# An antibody Fv against tropinone reductase I

Our starting design is an antibody Fv whose heavy chain lies along a helix of tropinone reductase I, while its light chain meets the neighbouring loops. All structures and mutation effects here are computed, not measured.

Target: MTALVTGGTRGIGHAVVEELAELGATVYTCSRNEEALNKCLQEWSVKGFKVNGCVCDVSSRPQRVKLIQNVSSAFHGKLNILVSSITPM

Starting design: VH: EVQLVESGGGLIQPGGSLRLSCSASEFIPNSSLQTWVRQAPGKGLEWVSIIWGGGNIVYADSVKGRFSISRDDSRNTLYLQMNSLRAEDTAVYYCARLQLTPTPSGGIDYSLIWGQGTMVTVSS VL: QSALTQPPSASGSPGQSVTISCTGTRSDVGDLDYLSWYQQHPGKAPKLIISEGSNRQSGVPARFSGSKSGNRASLTVSGLQTEDEADYYCSSDPDLDSVGVFGTGTKVTVL

Backbone model:
Amino acid sequence: MTALVTGGTRGIGHAVVEELAELGATVYTCSRNEEALNKCLQEWSVKGFKVNGCVCDVSSRPQRVKLIQNVSSAFHGKLNILVSSITPM
Amino acid sequence: EVQLVESGGGLIQPGGSLRLSCSASEFIPNSSLQTWVRQAPGKGLEWVSIIWGGGNIVYADSVKGRFSISRDDSRNTLYLQMNSLRAEDTAVYYCARLQLTPTPSGGIDYSLIWGQGTMVTVSS
Amino acid sequence: QSALTQPPSASGSPGQSVTISCTGTRSDVGDLDYLSWYQQHPGKAPKLIISEGSNRQSGVPARFSGSKSGNRASLTVSGLQTEDEADYYCSSDPDLDSVGVFGTGTKVTVL
């Protein structure tokens, strides 16, 4: 089970990432804050969670396009779950 | 439809203690975000405390050292132990939990599910 | 004094649009990716309706939309209906080391 959760480095999004990872999902996330992202990815790795991510400002269409390309590459095109904050189209 | 039910509210004198409980109307898997939010009569909302799935706990400055959040995974219950109560703690206390739900399109939505609140009145 | 300021009230007739602002008095409001909107009908628990500034929660009518620009978040209710009469709060999300902050609240009245 593969999932994309935007804004997963704090707040409610962080809880969503952890809940999915506890259920055995492989999760990809993003944040505008590189330092926060790297800290979270390190902590999740120590916990044995399968979480990757990249820096992304989801309000930027070019960055959303790059995010989707990174996710597709990381999951080999097999994204099962999208936890939405990527919309609108 | 799952609902959370708070209990343990009531009238208490300043300096007293109360323990609030929050249980589900039916079984809910453990949540990565469980929280207490309060609302003084006629006032706005205030976050009181959060317990995260990994066990990290956060408190509002106004309650640090007096309140203690905990959970009992075997009873699917969230608690708030309130000590050294003050008049300004008078409020309706709501519990809330993160819930993930499948969507018809095959994805996952998330939401907070809430109890209906329990009233705590701190007065002589 | 709250860190997230909202107008105390807003009103409109059925079918009109109402926009509620949420602005910070500090720089931590500038992270609008982690700002949410809650609706509270009288005597009821709050309900999360918008997360991450603009992500509408499941079951929330499309007439509710969130937006952000600079240090300001906005909730817009288009096509106002009588059931939209409620209190609305913005809030920063809680974090691993701090609770969130609710805004001062806005009472929306449908005329």

H: and L: mark the binder's heavy and light chains, each numbered sequentially; unprefixed residues are the target's. Each round mutates the current lead, initially this design.

## The helix face and adjoining loop

Q: H:Leu33 in CDR-H1 rests on Ile12 and Ala15, and H:Gly106 in CDR-H3 grazes Asn80 and Ile81. With asparagine and phenylalanine in their respective places, how does affinity compare?

A: It is predicted to fall short of the current lead. No reliable pose emerges. Lost hydrophobic contact or added bulk could be responsible.

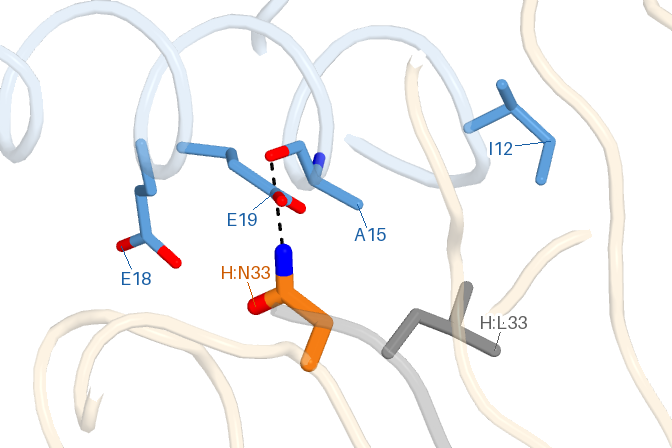
Asparagine (orange) in place of H:Leu33 (gray), with target residues Ile12, Ala15, Glu18 and Glu19 (blue). Throughout, dashed lines are the polar contacts of just the one model drawn; the text counts only contacts that most of the models share.

Q: H:Ser31 brushes Glu19, while L:Tyr34 in CDR-L1 lies against Gly7 and Arg10 and hydrogen-bonds to Thr9 and the Gly7 backbone. Which way does affinity move with threonine in place of H:Ser31 and aspartate in place of L:Tyr34?

A: Downward, by prediction, and the pose becomes uncertain. Aspartate may be too short to replace tyrosine's contacts, though neither mutation is tested alone.

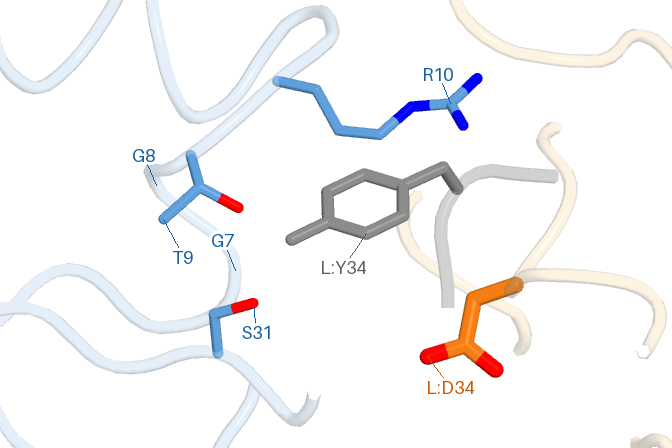
Aspartate in place of L:Tyr34, overlaid on the earlier pose, near Gly7, Thr9 and Arg10.

Q: H:Ser32 touches Ala15 and hydrogen-bonds to Glu19, and H:Trp52 in CDR-H2 covers Gly11 and Ala15. Would proline in place of the serine and tyrosine in place of the tryptophan hurt the grip?

A: Yes, weaker binding is expected. There is no dependable pose to inspect, but proline lacks a backbone NH and could disrupt bonding to Glu19.

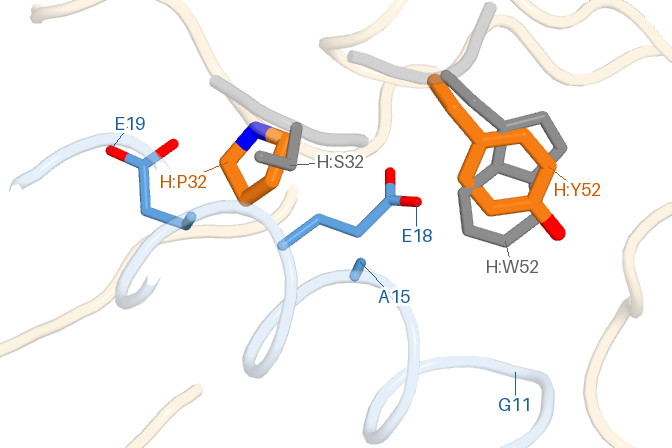
Proline in place of H:Ser32 and tyrosine in place of H:Trp52, near Gly11, Ala15 and Glu19.

## Around Glu19 and Leu20

Q: H:Leu100 in CDR-H3 sits against Val16, Glu19 and Leu20. What follows from valine in its place, with asparagine in place of H:Ser32, Glu19's hydrogen-bond partner?

A: Essentially unaltered predicted binding, so the current lead stays. Asparagine keeps the backbone bond to Glu19, touches Glu18 and bonds to Glu22, while valine reaches only Glu19.

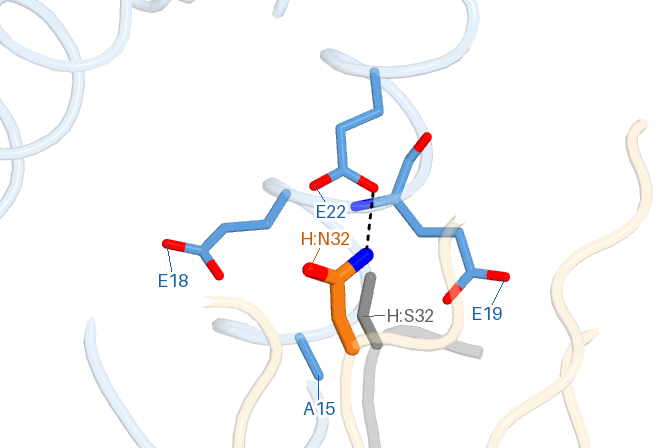
Asparagine in place of H:Ser32, near Ala15, Glu18, Glu19 and Glu22.

Q: Is valine in place of H:Leu100, on that same helix patch, worth trying alone?

A: Not for binding; little change is expected, and leucine stays. Valine touches Glu19 and Leu20 but misses Val16. Elsewhere H:Leu33 leaves Ile12, L:Glu52 bonds to the Gly13 backbone and L:Asn55 meets Ser84. Leucine's full reach seems dispensable.

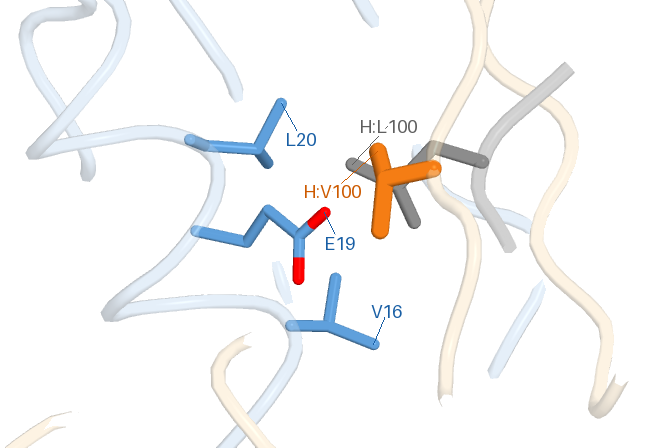
Valine in place of H:Leu100, near Val16, Glu19 and Leu20.

Q: H:Ile108 in CDR-H3 leans on the strand residue Ile81, and L:Ser36 skims Ile12. Could phenylalanine and glycine in their respective places weaken the interaction?

A: Unlikely; modelled binding stays similar, and neither is kept. Phenylalanine adds Met1 and Leu20, while glycine makes no lasting contact. More contact need not mean improvement.

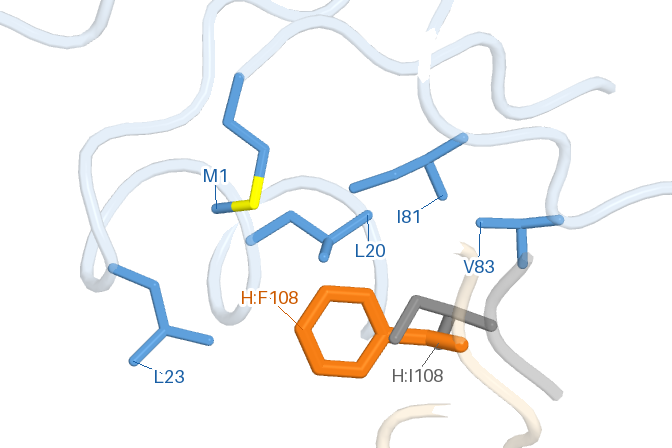
Phenylalanine in place of H:Ile108, near Met1, Leu20 and Ile81.

Q: How do we fare with isoleucine in place of H:Leu100, on Val16, Glu19 and Leu20, plus asparagine in place of L:Leu96, which rests on His14 from CDR-L3?

A: Predicted affinity trails the current lead. Isoleucine keeps the same partners, but asparagine scarcely reaches His14, and H:Leu33 loses Ile12. Reduced packing at His14 is one plausible cause.

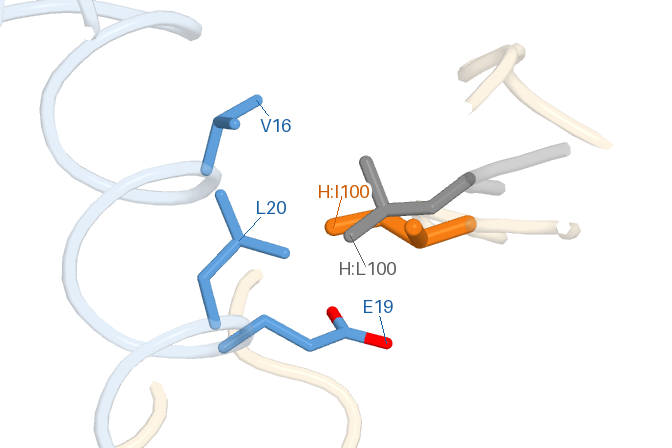
Isoleucine in place of H:Leu100, near Val16, Glu19 and Leu20.

## The strands and the helix's acidic edge

Q: L:Glu52 in CDR-L2 only grazes Thr6, Gly7, Ser84 and Ser85. Where does affinity go with tyrosine in its place and arginine in place of H:Trp52, which covers Gly11 and Ala15?

A: Upward, by prediction, and this becomes the current lead. Tyrosine settles against Thr6, Gly7 and Val58, arginine just brushes Gly11, His14 and Ala15, and H:Leu100 leaves Val16. An aromatic ring may suit the uncharged patch better than glutamate, though the credit belongs to the pair.

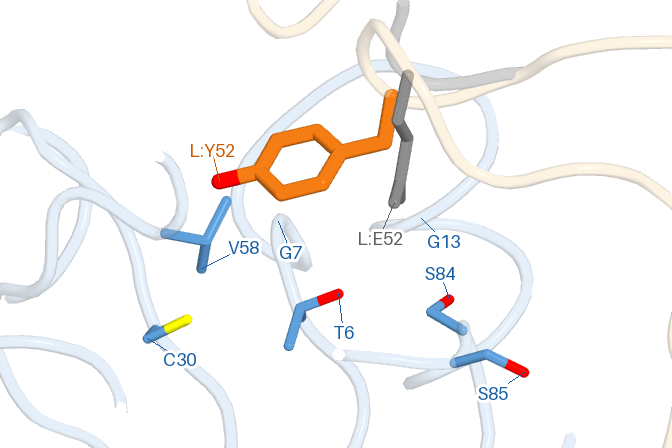
Tyrosine in place of L:Glu52, near Thr6, Gly7 and Val58.

Q: Nearby, L:Asn55 now rests on Ser84. Is phenylalanine in its place worthwhile?

A: No real change in binding is expected, so asparagine stays. The ring meets Thr6, Ser85 and Ile86, apparently an even trade.

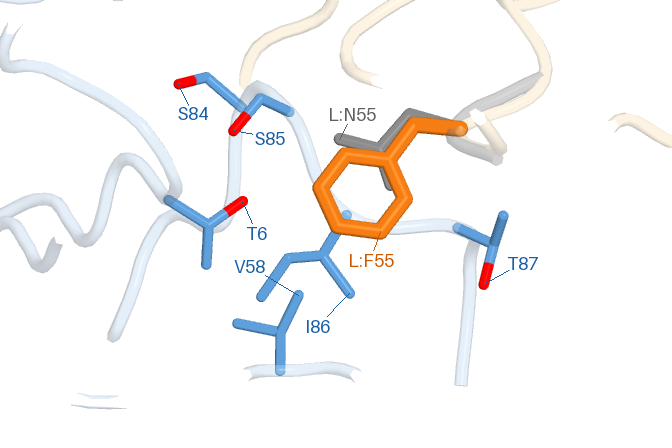
Phenylalanine in place of L:Asn55, near Thr6, Ser84, Ser85 and Ile86.

Q: H:Ser32 now hydrogen-bonds to Ala15 and Glu19, and H:Ile108 nestles against Leu20, Ile81 and Val83. Could tyrosine in place of H:Ser32 and serine in place of H:Ile108 loosen the interaction?

A: Yes, it is predicted to weaken. Tyrosine lies on Val16, Glu19 and Leu20 without those hydrogen bonds, and serine trades hydrophobic packing for a backbone bond with Leu82. Either loss could matter.

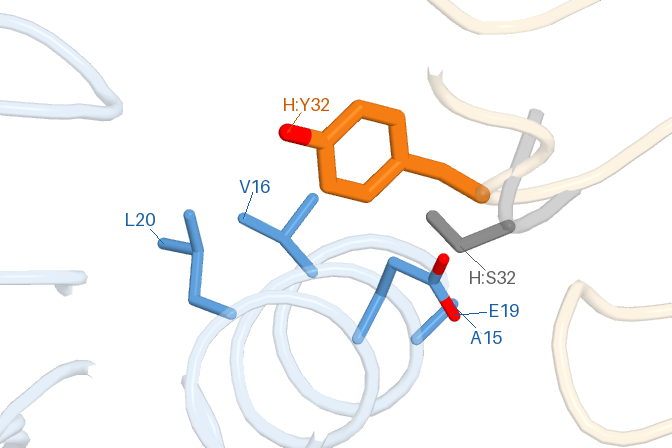
Tyrosine in place of H:Ser32, with the old binder overlaid on the new pose, near Ala15, Val16, Glu19 and Leu20.

Q: Neither H:Gly53 in CDR-H2 nor H:Ser111 in CDR-H3 steadily touches the target. What is the consequence of arginine and threonine in their respective places?

A: Enhanced predicted binding, and both join the current lead. Arginine reaches Glu22, while threonine makes no stable contact. Positive charge plausibly suits this acidic edge, but an indirect effect of threonine remains possible.

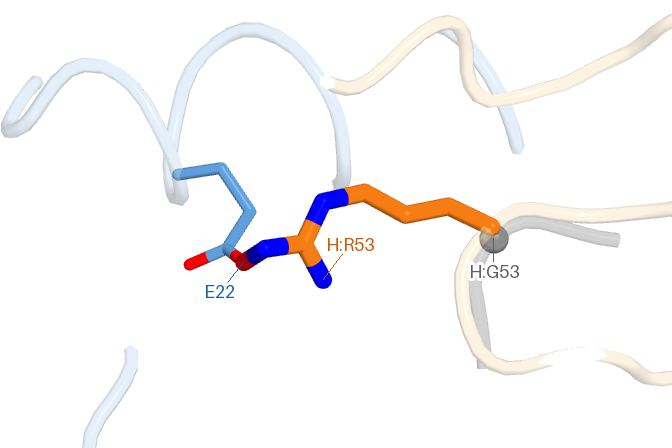
Arginine in place of H:Gly53, near Glu22.

Q: L:Gln57 in CDR-L2 also lacks a steady target contact. Is leucine in its place worth it?

A: Probably, yes. A gain in binding is predicted, and the mutation is kept. Leucine has no lasting partner either, and L:Leu96 leaves His14, so the contacts do not explain the gain.

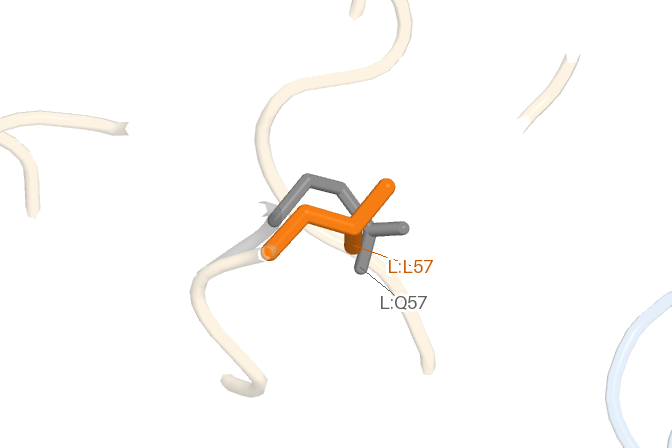
Leucine in place of L:Gln57, with no target residue close enough to draw.

## CDR-H3 and the light-chain contacts

Q: H:Leu100 touches Glu19 and Leu20, and L:Tyr52 covers Thr6, Gly7 and Val58. How does a variant with phenylalanine and arginine in their respective places compare?

A: Its computed affinity falls far short of the current lead. Phenylalanine adds Val16, but arginine abandons tyrosine's patch for Val83. H:Arg52 also loses contacts it has acquired with His14, Ala15 and Glu18. Both chains may be seated less well.

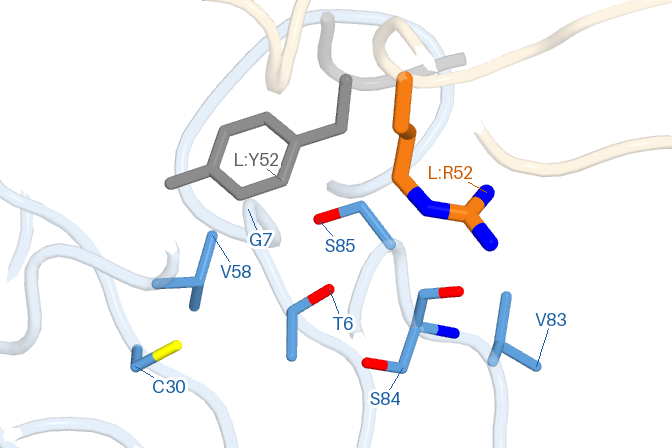
Arginine in place of L:Tyr52, near Thr6, Gly7, Val58 and Val83.

Q: H:Tyr110 lies against Ile12, Val16 and Val83, while L:Tyr34 contacts Gly7, Thr9 and Arg10. Would lysine in place of H:Tyr110 and arginine in place of L:Tyr34 hurt the grip?

A: Yes, binding is predicted to be much weaker, with no trustworthy pose. Positive charges probably fit poorly against a hydrophobic patch and beside Arg10.

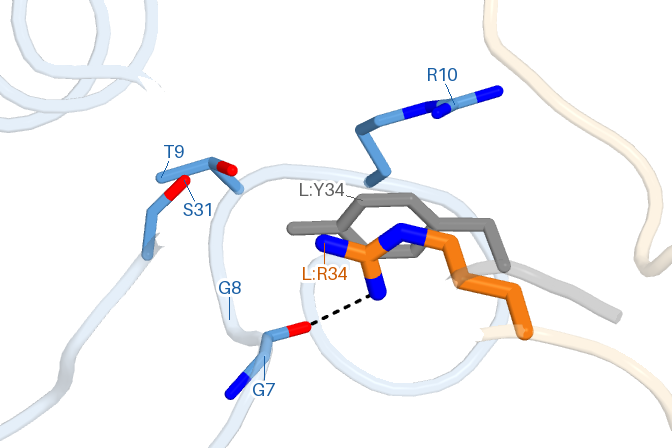
Arginine in place of L:Tyr34, near Gly7, Thr9 and Arg10.

Q: L:Asp95 in CDR-L3 forms a salt bridge with Arg10 and bonds to the Gly11 backbone. Could tyrosine in its place, with methionine in place of H:Leu100 on Glu19 and Leu20, weaken the interaction?

A: Yes, a large drop is predicted. Tyrosine touches and hydrogen-bonds to Arg10, methionine adds Val16 and L:Pro94 meets Gly11. But the Gly11 bond and the salt bridge disappear, as do bridges from H:Arg52 to Glu18 and H:Arg53 to Glu19. Lost charge pairing likely outweighs the added packing.

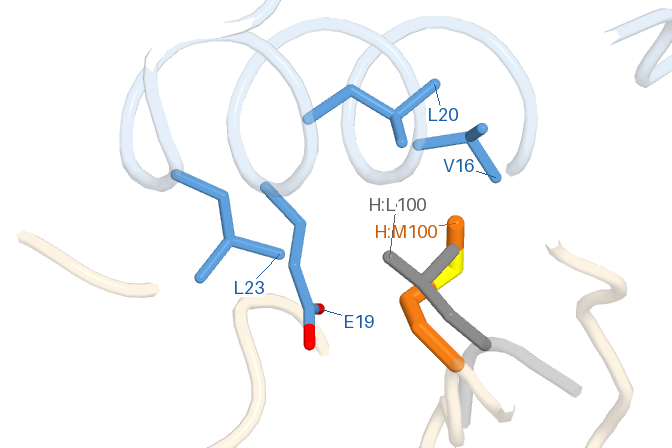
Methionine in place of H:Leu100, near Val16, Glu19, Leu20 and Leu23.

## The whole interface

The best design comes from round twelve and carries H:Arg52, H:Arg53, H:Thr111, L:Tyr52 and L:Leu57. It is predicted to bind far better than the start, with a confidently modelled interface.

Final design: VH: EVQLVESGGGLIQPGGSLRLSCSASEFIPNSSLQTWVRQAPGKGLEWVSIIRRGGNIVYADSVKGRFSISRDDSRNTLYLQMNSLRAEDTAVYYCARLQLTPTPSGGIDYTLIWGQGTMVTVSS VL: QSALTQPPSASGSPGQSVTISCTGTRSDVGDLDYLSWYQQHPGKAPKLIISYGSNRLSGVPARFSGSKSGNRASLTVSGLQTEDEADYYCSSDPDLDSVGVFGTGTKVTVL

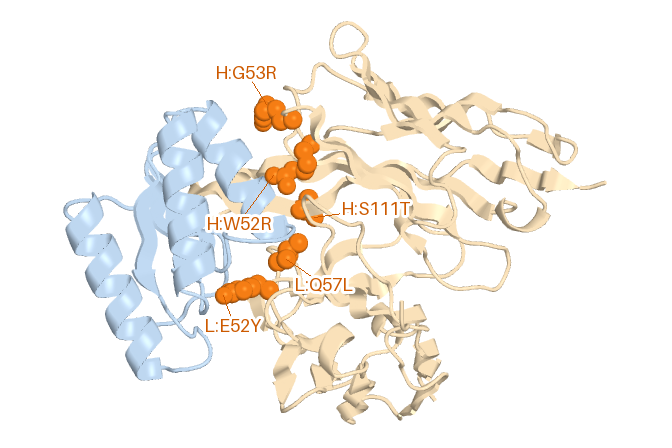
The final complex, with the target pale blue, the binder pale orange and mutated side chains as orange spheres.

Along the helix's acidic edge, the predictions favor a small hydrogen-bonding residue such as H:Ser32, with H:Arg52 and H:Arg53 facing Glu18, Glu19 and Glu22. The hydrophobic surface of helix and strand takes nonpolar or aromatic side chains: H:Leu33, H:Leu98, H:Leu100, H:Ile108 and H:Tyr110. Around Gly7, they favor the rings of L:Tyr34 and L:Tyr52, with L:Asp31 and L:Asp95 pairing with Arg10 and L:Asp33 with Arg32. L:Leu57 helps for no evident reason.

They disfavor charged replacements for those tyrosines, proline or tyrosine in place of H:Ser32, small polar replacements for hydrophobic contacts, and loss of the L:Asp95 charge. Each of these warnings rests on paired mutations, so the blame for any single position remains an inference.